# Designing a minibinder against AsnC

The target is the regulatory protein AsnC, a member of the Lrp/AsnC family of transcription regulators.

Target sequence: MAAIKKNENIDALDREIIQKLSENGRIAFSDLARELNISNSLVHLRVRKLQESGVITGFSVKLDPKEVGFETITYTGIVTKEAHFSYSIAEKLKQIPEVVECHWVSGNYALFIKIVAANNEELRKILYEQIHQIEGVGSTDSFFSFGSAFEKNLPV

The site consists mainly of a β-strand and the helical surface beside it, near the target's C-terminus. The binder has 64 residues and meets this site with a strand, a helix and neighboring loops.

Starting binder sequence: MKKLPPDVRHRVHLNYEVMSLEEHLSAVKFLEDHAELSEGENREEFLAQAAETMRQYEEKKAAQ

Folding the sequences together gives this model.
């Protein structure tokens, strides 16, 4: 019995619930039940199951970075001095509030991160005073974002 | 502002096609500020990139 996914029991109703919540995370469960033609109690049960199983990891707000004061965004690839540094670097990066994503990736970089900053001067401080000082960082390549063409939900 | 550690390399990558004229000028200043914190090849690379960014600015400006 291979462990393919711990949520292999996601059925068609679960997928409809996930889709509706992805489009509107503020939808009332009573409205969701009505739209899906099922009981309120079944919606609550299925959402709880999805949360407890880790399929739904949480609810949050979507923000426009510029409207909340983040005028500068970069994606930065990090090459480590040695492979064993990648986990300790990621742990230190987690402590930097402006590092909002950190990914272990294939290719030339060990880590690929997203940095948000108020402006270019603040970005420079984050890079030079914090990130470049982390033990094991060998090189960084920063790619400036000049706008998001799109961002979409998962196609469940 | 702390200097780039001697065994760390930092490179900046820009996409001139999607950058506004104002973003070109901001990038030039950003690169020149980086050069001031750098020595040797790193400094030379930032200054060369600032010059190229200024050339791209002039070309984009002239095309308007």
């Amino acid at each position: 019995m291979a462990a393919i996914k711990k949520n292999e029991n996601i059925d068609a109703l679960d997928r409809e619930i996930i889709q509706k919540l992805s489009e509107n995370g503020r939808i009332a469960f009573s409205d969701l039940a009505r739209e899906l033609n099922i009981s309120n109690s079944l919606v609550h049960l299925r959402v709880r199951k999805l949360q407890e199983s880790g399929v739904i990891t949480g609810f949050s707000v979507k923000l426009d970075p510029k409207e909340v004061g983040f005028e500068t965004i970069t994606y930065t690839g990090i090459v480590t001095k040695e492979a064993h540094f990648s986990y300790s670097i990621a742990e230190k990066l987690k402590q930097i509030p402006e590092v909002v994503e950190c990914h272990w990736v294939s290719g030339n970089y060990a880590l690929f991160i997203k940095i948000v900053a108020a402006n270019n001067e603040e970005l420079r401080k984050i890079l030079y005073e914090q990130i470049h000082q982390i033990e094991g960082v060998g090189s960084t390549d920063s790619f400036f974002s000049f706008g998001s063409a799109f961002e979409k939900n998962l196609p469940v | 502002m702390k200097k780039l550690p001697p065994d760390v390399r930092h490179r900046v990558h820009l996409n001139y096609e999607v950058m506004s004229l104002e973003e070109h000028l901001s990038a030039v200043k950003f690169l020149e500020d980086h050069a001031e914190l750098s020595e040797g090849e790193n400094r030379e690379e930032f200054l060369a990139q600032a010059a190229e960014t200024m050339r791209q600015y002039e070309e984009k400006k002239a095309a308007q």

All structures here are computed rather than measured, so read every effect on binding as a prediction. Substitutions are always in the binder, and residues numbered above 64 belong to the target. Each design is made from the current lead and compared with it, beginning with the starting sequence.

1. Would changing Glu23 to Gln and Glu32 to Arg make binding weaker or stronger? Probably neither: the prediction is roughly equal, and the starting design remains the lead. On the binder's helix, Gln23 rests against target Phe146 as Glu23 does, suggesting that this contact needs no charge. Position 32 has no steady target contact in either form. Elsewhere, binder His13 loses its backbone hydrogen bond to target Phe144.

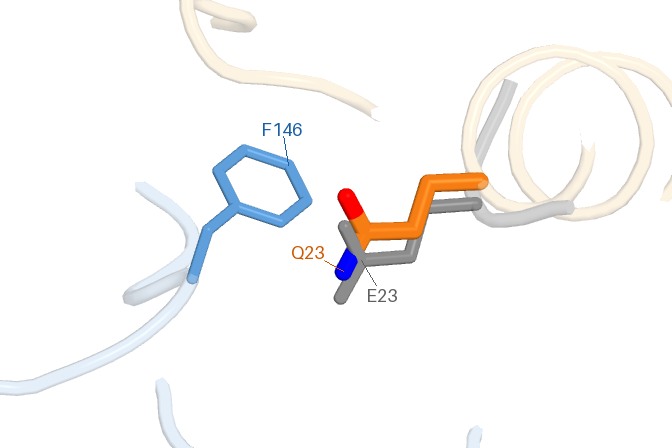
Glu23 to Gln is shown beside target Phe146, with the old side chain in gray, the new one in orange and the target in blue. Throughout, dashed lines are the polar contacts of just the one model drawn; the text goes by what most predictions agree on, which may be fewer bonds.

2. Does changing Arg9 to Lys and His10 to Phe improve affinity? No, predicted affinity is steady, and neither substitution is kept. On the binder's strand, Lys9 preserves the backbone hydrogen bonds to target Gly138 and Thr140. Phe10 gives up histidine's hydrogen bonds to target Tyr128 and Ser142 but packs against both and reaches Leu127. Added packing may offset the lost polar bonds.

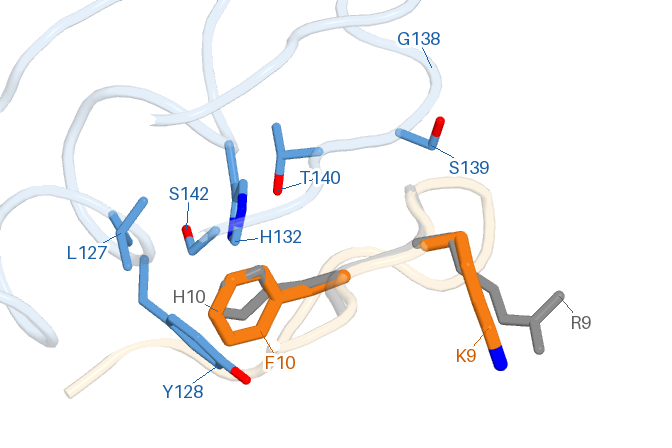
His10 to Phe and Arg9 to Lys are shown with target Leu127, Tyr128, His132, Gly138, Thr140 and Ser142.

3. After Leu14 to Phe and Phe30 to Tyr, how well does the binder bind? About as well as before, by prediction, so the lead stands. Phe14, in the loop after the strand, touches the same target rings as leucine, Phe144 and Phe146. On the helix, Tyr30 retains target Asn120, Leu123 and Phe144 but loses Arg124. Binder His10 also trades its hydrogen bonds to Tyr128 and Ser142 for one to Thr140.

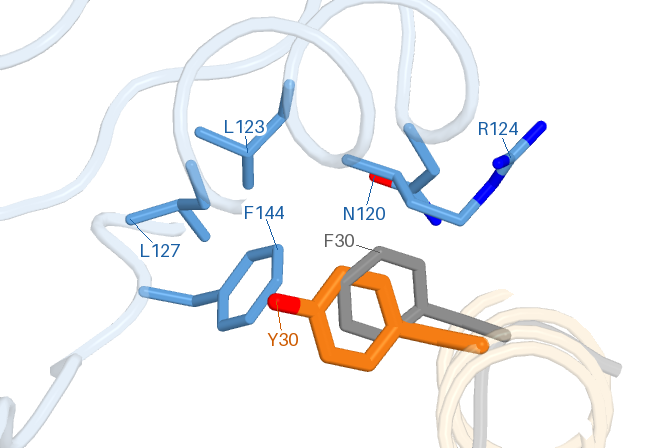
Phe30 to Tyr is shown among target Asn120, Leu123, Arg124, Leu127 and Phe144.

4. What do His10 to Tyr and Phe30 to Tyr mean for target engagement? Stronger engagement is predicted, and this design becomes the current lead. Tyr10 loses histidine's hydrogen bond to target Tyr128 but reaches Leu127 while still bonding to Ser142. Tyr30 keeps phenylalanine's partners, although binder Asp33 loses its salt bridge to target Arg124. A larger ring that can still hydrogen-bond plausibly suits position 10, but neither substitution is tested alone.

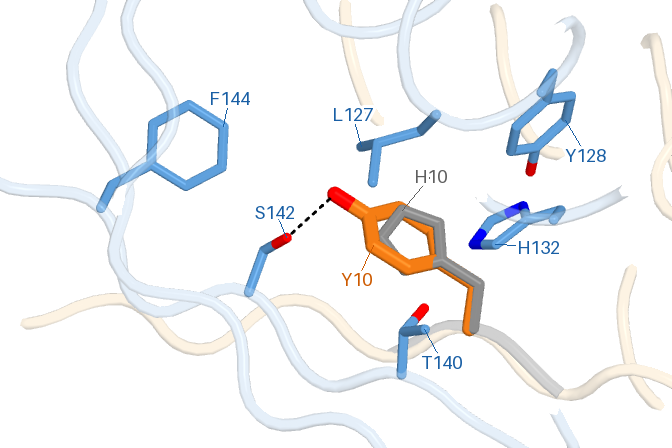
His10 to Tyr is shown with target Leu127, Tyr128, His132, Thr140, Ser142 and Phe144.

5. Would changing Tyr10 to Asn and Val12 to Asn weaken or strengthen binding? Much weaker binding is predicted, and the pair is discarded. In the current lead, these strand residues cover a target patch that includes Leu127, His132 and Phe144. The variant cannot be placed reliably on the target, so its contacts are unknown. Small polar amides may be poor replacements on this partly hydrophobic surface.

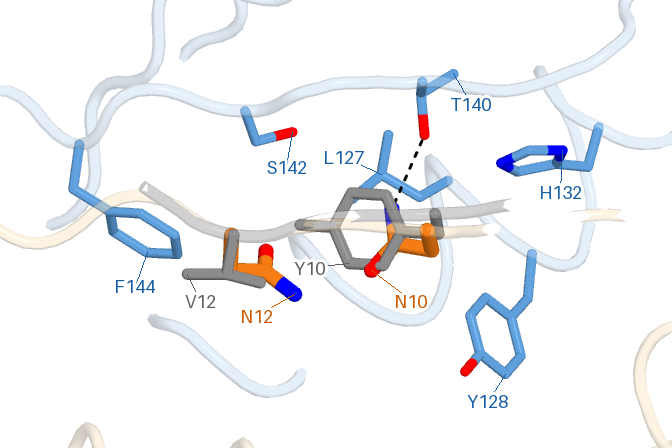
Tyr10 to Asn and Val12 to Asn are shown with target Leu127, His132, Ser142 and Phe144.

6. Can you tell whether Met1 to Lys and His13 to Arg improve affinity? Predicted affinity drops, so the lead is unchanged. Where the terminal Met1 only grazes target Glu129, Lys1 forms a salt bridge with Glu121 but sits near the positive Arg124. On the strand, Arg13 gains a salt bridge to target Asp141 while losing histidine's packing on Ser142 and backbone bond to Phe144. New charge pairs may not repay poorer strand pairing.

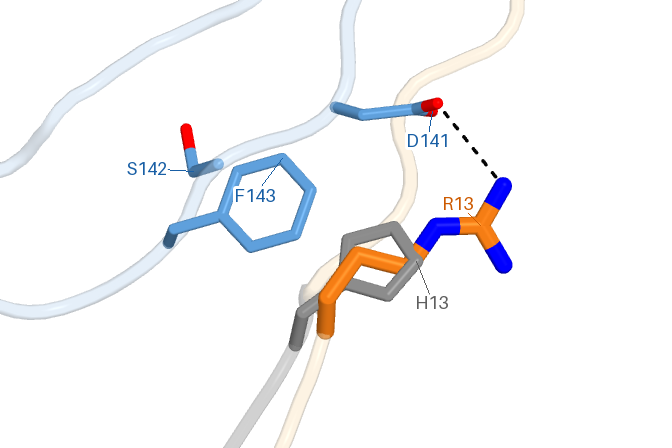
His13 to Arg is shown beside target Asp141, Ser142 and Phe143.

7. How well does the binder bind after Arg9 to Glu and His34 to Asn? Far better than before, according to the prediction, and both join the two tyrosines in the current lead. Glu9 keeps the backbone bonds to target Gly138 and Thr140 but no longer packs against Ser139. On the helix, the smaller Asn34 keeps its hydrogen bond and packing with target Tyr128 and leaves Arg124. Binder Arg11 gains a hydrogen bond to Ser139, and Met1 settles against Glu129. These modest shifts do not readily explain so large a gain.

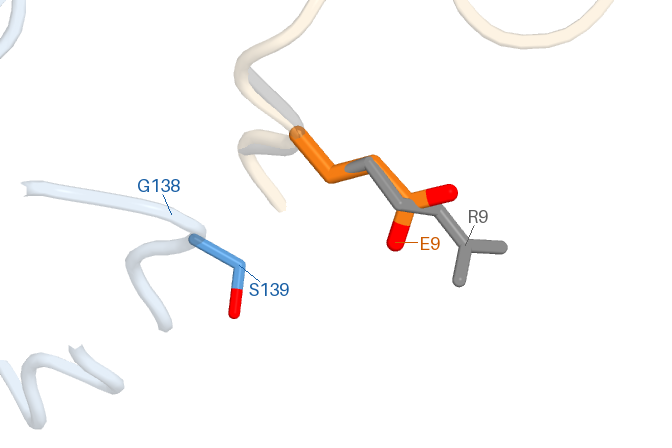
Arg9 to Glu is shown beside target Gly138 and Ser139.

8. What would you predict for engagement after Glu9 to Ala and Tyr30 to Pro? Much weaker engagement is expected, and neither is kept. Ala9 preserves the backbone bonds, but Pro30 touches only target Asn120, abandoning Leu123, Arg124 and Phe144. Binder Tyr10 and His13 also lose hydrogen bonds to the target strand. Proline removes a broad ring and tends to disrupt helices, either of which could contribute.

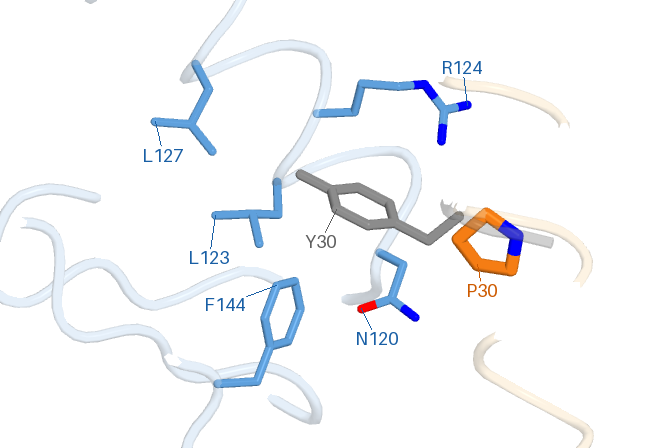
Tyr30 to Pro is shown among target Asn120, Leu123, Arg124, Leu127 and Phe144.

9. Would a design with Asp7 to Asn and Asn34 to Gln bind more weakly or more strongly than the current lead? Far more weakly, by prediction, so it is set aside. In the lead, loop residue Asp7 forms a salt bridge with target Lys81, and Asn34 bonds to Tyr128. The variant yields no dependable binding geometry. Neutralizing the aspartate or lengthening the amide could be responsible.

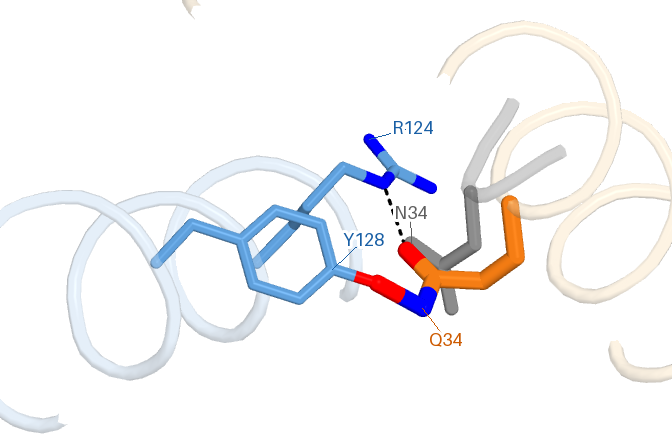
Asn34 to Gln is shown with target Arg124 and Tyr128.

10. Is affinity improved by Arg11 to Ser and Glu23 to Gln? No, computed affinity drops sharply, and the lead stays. Ser11 maintains the strand's backbone bonds but loses arginine's salt bridge and packing with target Asp141, along with its hydrogen bond to Ser139. Gln23 still touches Phe146. Since Gln23 appears tolerated in design 1, losing arginine is the likelier cause.

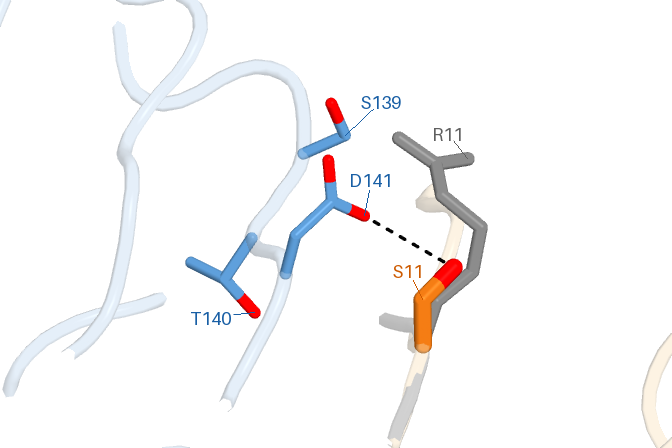
Arg11 to Ser is shown beside target Ser139, Thr140 and Asp141.

11. After Tyr10 to Leu and Val12 to Met, how well does the binder bind? The prediction is far less well, and both are dropped. No trustworthy arrangement emerges to compare with the lead, where Tyr10 bonds to target Ser142 and Val12 meets Phe144. Both replacements are hydrophobic, which suggests that this face of the strand also depends on shape or hydrogen bonding.

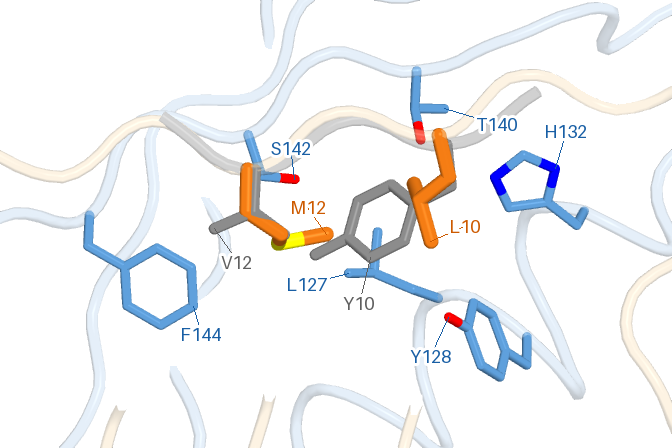
Tyr10 to Leu and Val12 to Met are shown with target Leu127, Tyr128, His132, Ser142 and Phe144.

12. How do Lys3 to Glu and Asn34 to Asp affect engagement? Weaker engagement is predicted, so the lead holds. Loop position 3 only brushes target Tyr128 and Gln133 with either side chain, and Asp34 retains asparagine's hydrogen bond and packing with Tyr128. Both substitutions make the binder more negative, but the contacts do not explain the decline.

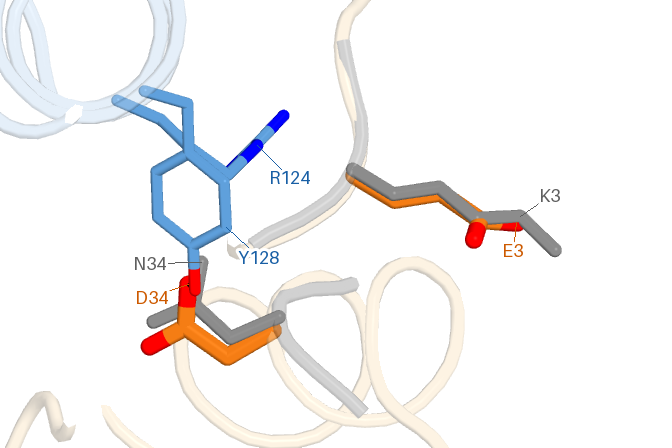
Asn34 to Asp and Lys3 to Glu are shown with target Arg124 and Tyr128.

13. Would His13 to Phe and Glu23 to Pro give weaker binding or stronger? Far weaker is the prediction, and neither is carried forward. The lead's His13 hydrogen-bonds to target Asp141 and lies against Phe143, while Glu23 touches Phe146. The variant's placement is too uncertain to assign contacts. Phenylalanine lacks histidine's polar atoms and proline may distort the helix, so either could be costly.

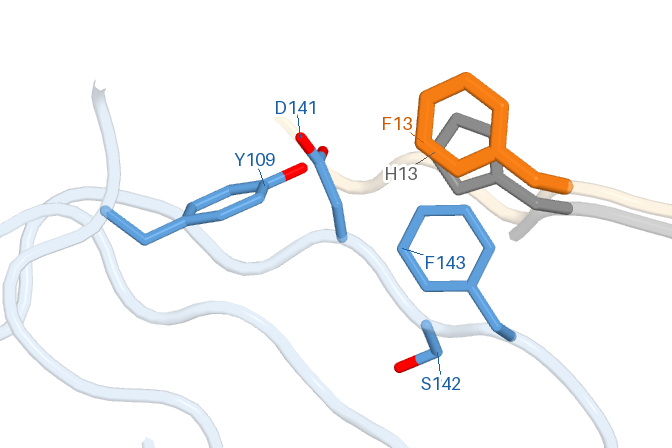
His13 to Phe is shown with target Tyr109, Asp141, Ser142 and Phe143.

14. Do Asn15 to Pro and Tyr30 to Glu improve affinity? No, predicted affinity falls steeply, leaving the lead in place. In the loop, Pro15 packs against target Phe146, which asparagine hardly reaches, while binder Val18 loses that contact. Glu30 forms a salt bridge with target Arg124 but gives up Leu123 and Phe144. As with proline at position 30, losing the ring's hydrophobic coverage is a plausible cost.

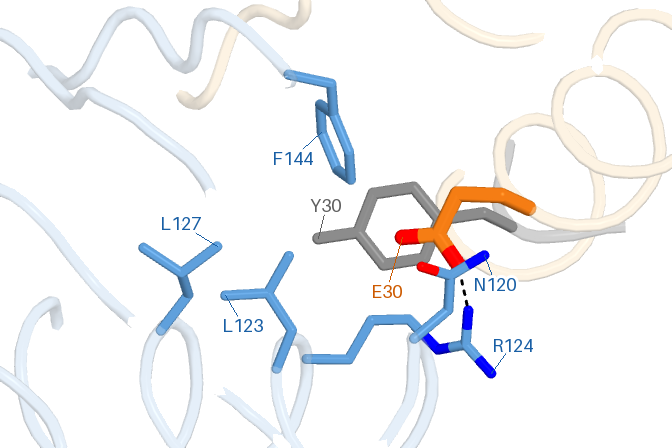
Tyr30 to Glu is shown among target Asn120, Leu123, Arg124, Leu127 and Phe144.

15. With Val8 to Ala and Tyr10 to Phe, how well does the binder bind? Much less well in the model, so the pair is rejected. Ala8 loses valine's loop contact with target His132. Phe10 retains Leu127 and His132 but loses Tyr128, Thr140 and Ser142, including the hydrogen bond, and the binder's N-terminal contacts shift toward Tyr128. The missing hydroxyl may matter, though its effect cannot be separated from that of trimming Val8.

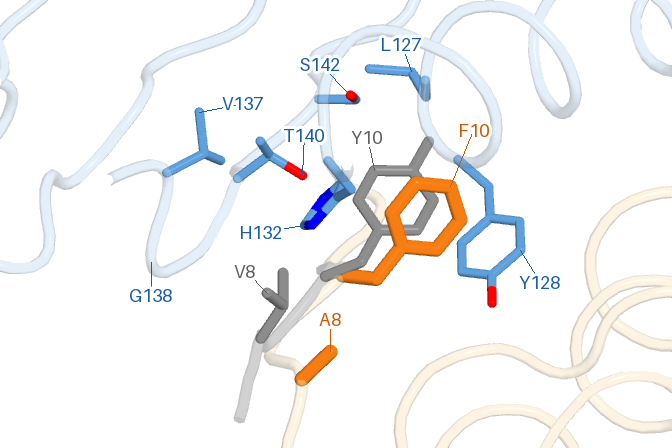
Tyr10 to Phe and Val8 to Ala are shown with target Leu127, Tyr128, His132, Val137, Thr140 and Ser142.

16. What follows for engagement from Leu4 to Tyr and Tyr10 to Asn? Engagement is expected to weaken, and the lead is retained. In the N-terminal loop, Tyr4 keeps target Tyr128 and gains a hydrogen bond to Arg124 but loses His132. Asn10 touches Leu127 and bonds to Thr140, without tyrosine's contacts to Tyr128, His132 and Ser142. The new hydrogen bonds seem insufficient to replace the lost packing.

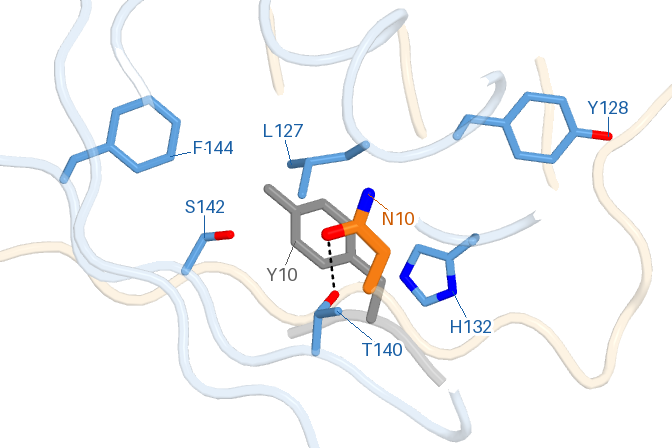
Tyr10 to Asn is shown with target Leu127, Tyr128, His132, Thr140, Ser142 and Phe144.

17. Would binding be weaker or stronger with Arg11 to Tyr and Asn15 to His? Much weaker, as computed, and neither is adopted. The model finds no convincing bound position for this design. In the lead, Arg11 engages target Ser139 and Asp141, whereas Asn15 merely skims Phe146. Loss of arginine's charge pairing is a reasonable suspect, consistent with the serine design.

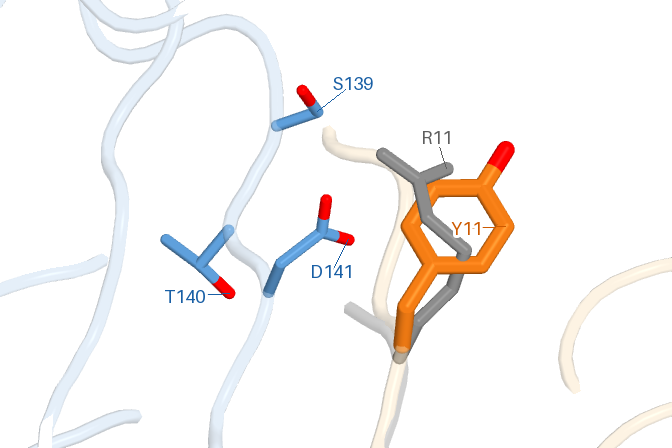
Arg11 to Tyr is shown beside target Ser139, Thr140 and Asp141.

18. Does affinity benefit from Asp7 to Gln and Leu37 to Trp? No, a large drop is predicted, and the lead is unchanged. Gln7 loses the salt bridge to target Lys81 and makes only glancing contact there. On the helix, Trp37 meets the same target residues as leucine, Arg124 and Tyr128. Together with design 9, this points toward a need for charge at position 7, although tryptophan's bulk may also count.

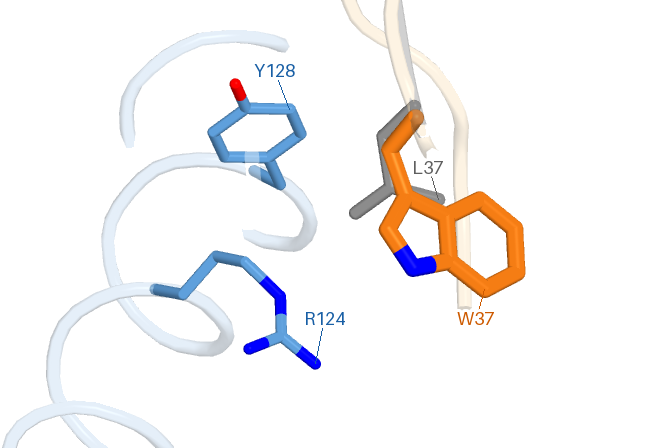
Leu37 to Trp is shown with target Arg124 and Tyr128.

19. After Met19 to Phe and Asp33 to Trp, how well does the binder bind? Far less well, by prediction, so neither is kept. In the lead, loop residue Met19 lies against target Phe146, and helix residue Asp33 again has a salt bridge to Arg124, despite the nearby negative Glu121. No reliable complex is obtained for the variant. Crowding by the larger rings or loss of the salt bridge could explain the result.

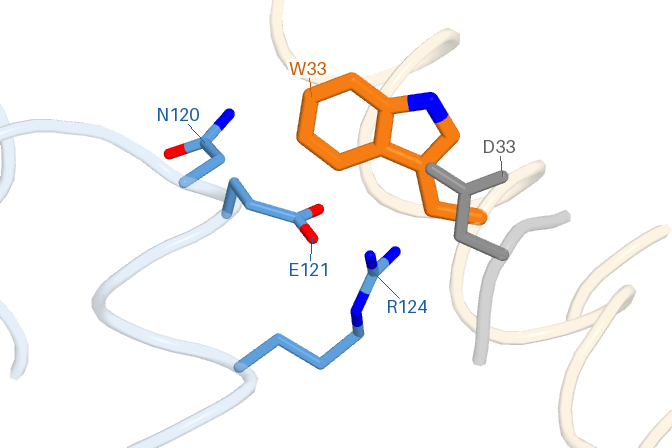
Asp33 to Trp is shown with target Asn120, Glu121 and Arg124.

The best design overall is design 7, which carries Arg9 to Glu, His10 to Tyr, Phe30 to Tyr and His34 to Asn. It is predicted to bind far better than the starting design, and its interface is modeled with confidence.

Final binder sequence: MKKLPPDVEYRVHLNYEVMSLEEHLSAVKYLEDNAELSEGENREEFLAQAAETMRQYEEKKAAQ

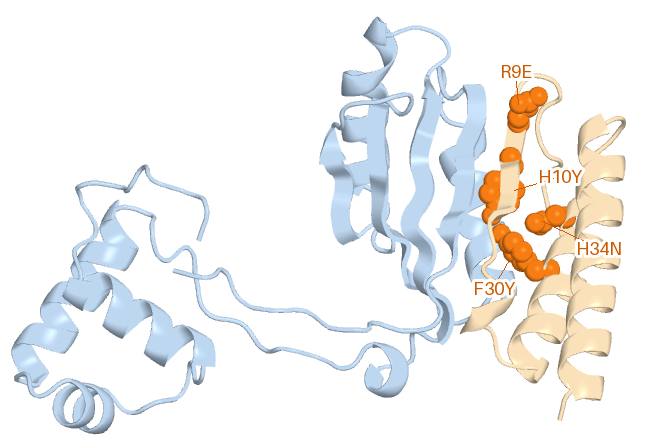
The whole final complex is shown with the target in pale blue, the binder in pale orange and the side chains that differ from the start as orange spheres.

The predictions favor a binder whose strand, at positions 9 to 13, pairs through its backbone with the target from Gly138 to Phe144. They prefer tyrosine at 10, where it can both pack against the target helix and hydrogen-bond to Ser142. Arginine at 11 and histidine at 13 serve target Asp141, and a compact valine at 12 meets Phe144. Position 9 makes its backbone bonds with every side chain tried, and glutamate there is favored in combination with a small neutral amide, Asn34, facing target Tyr128.

Around the strand, the favored binder has an aromatic ring at 30 against target Leu123 and Phe144, and acidic residues at 7 and 33 opposite Lys81 and Arg124. Its nonpolar Leu4 and Val8 cover target His132, while Val18 and Met19 cover Phe146. The predictions discourage proline in the helix, shrinking the rings at 10 or 30, removing the existing salt bridges, and trading broad packing for an isolated polar contact. Because every design changes two residues at once, each preference for a single position remains an inference.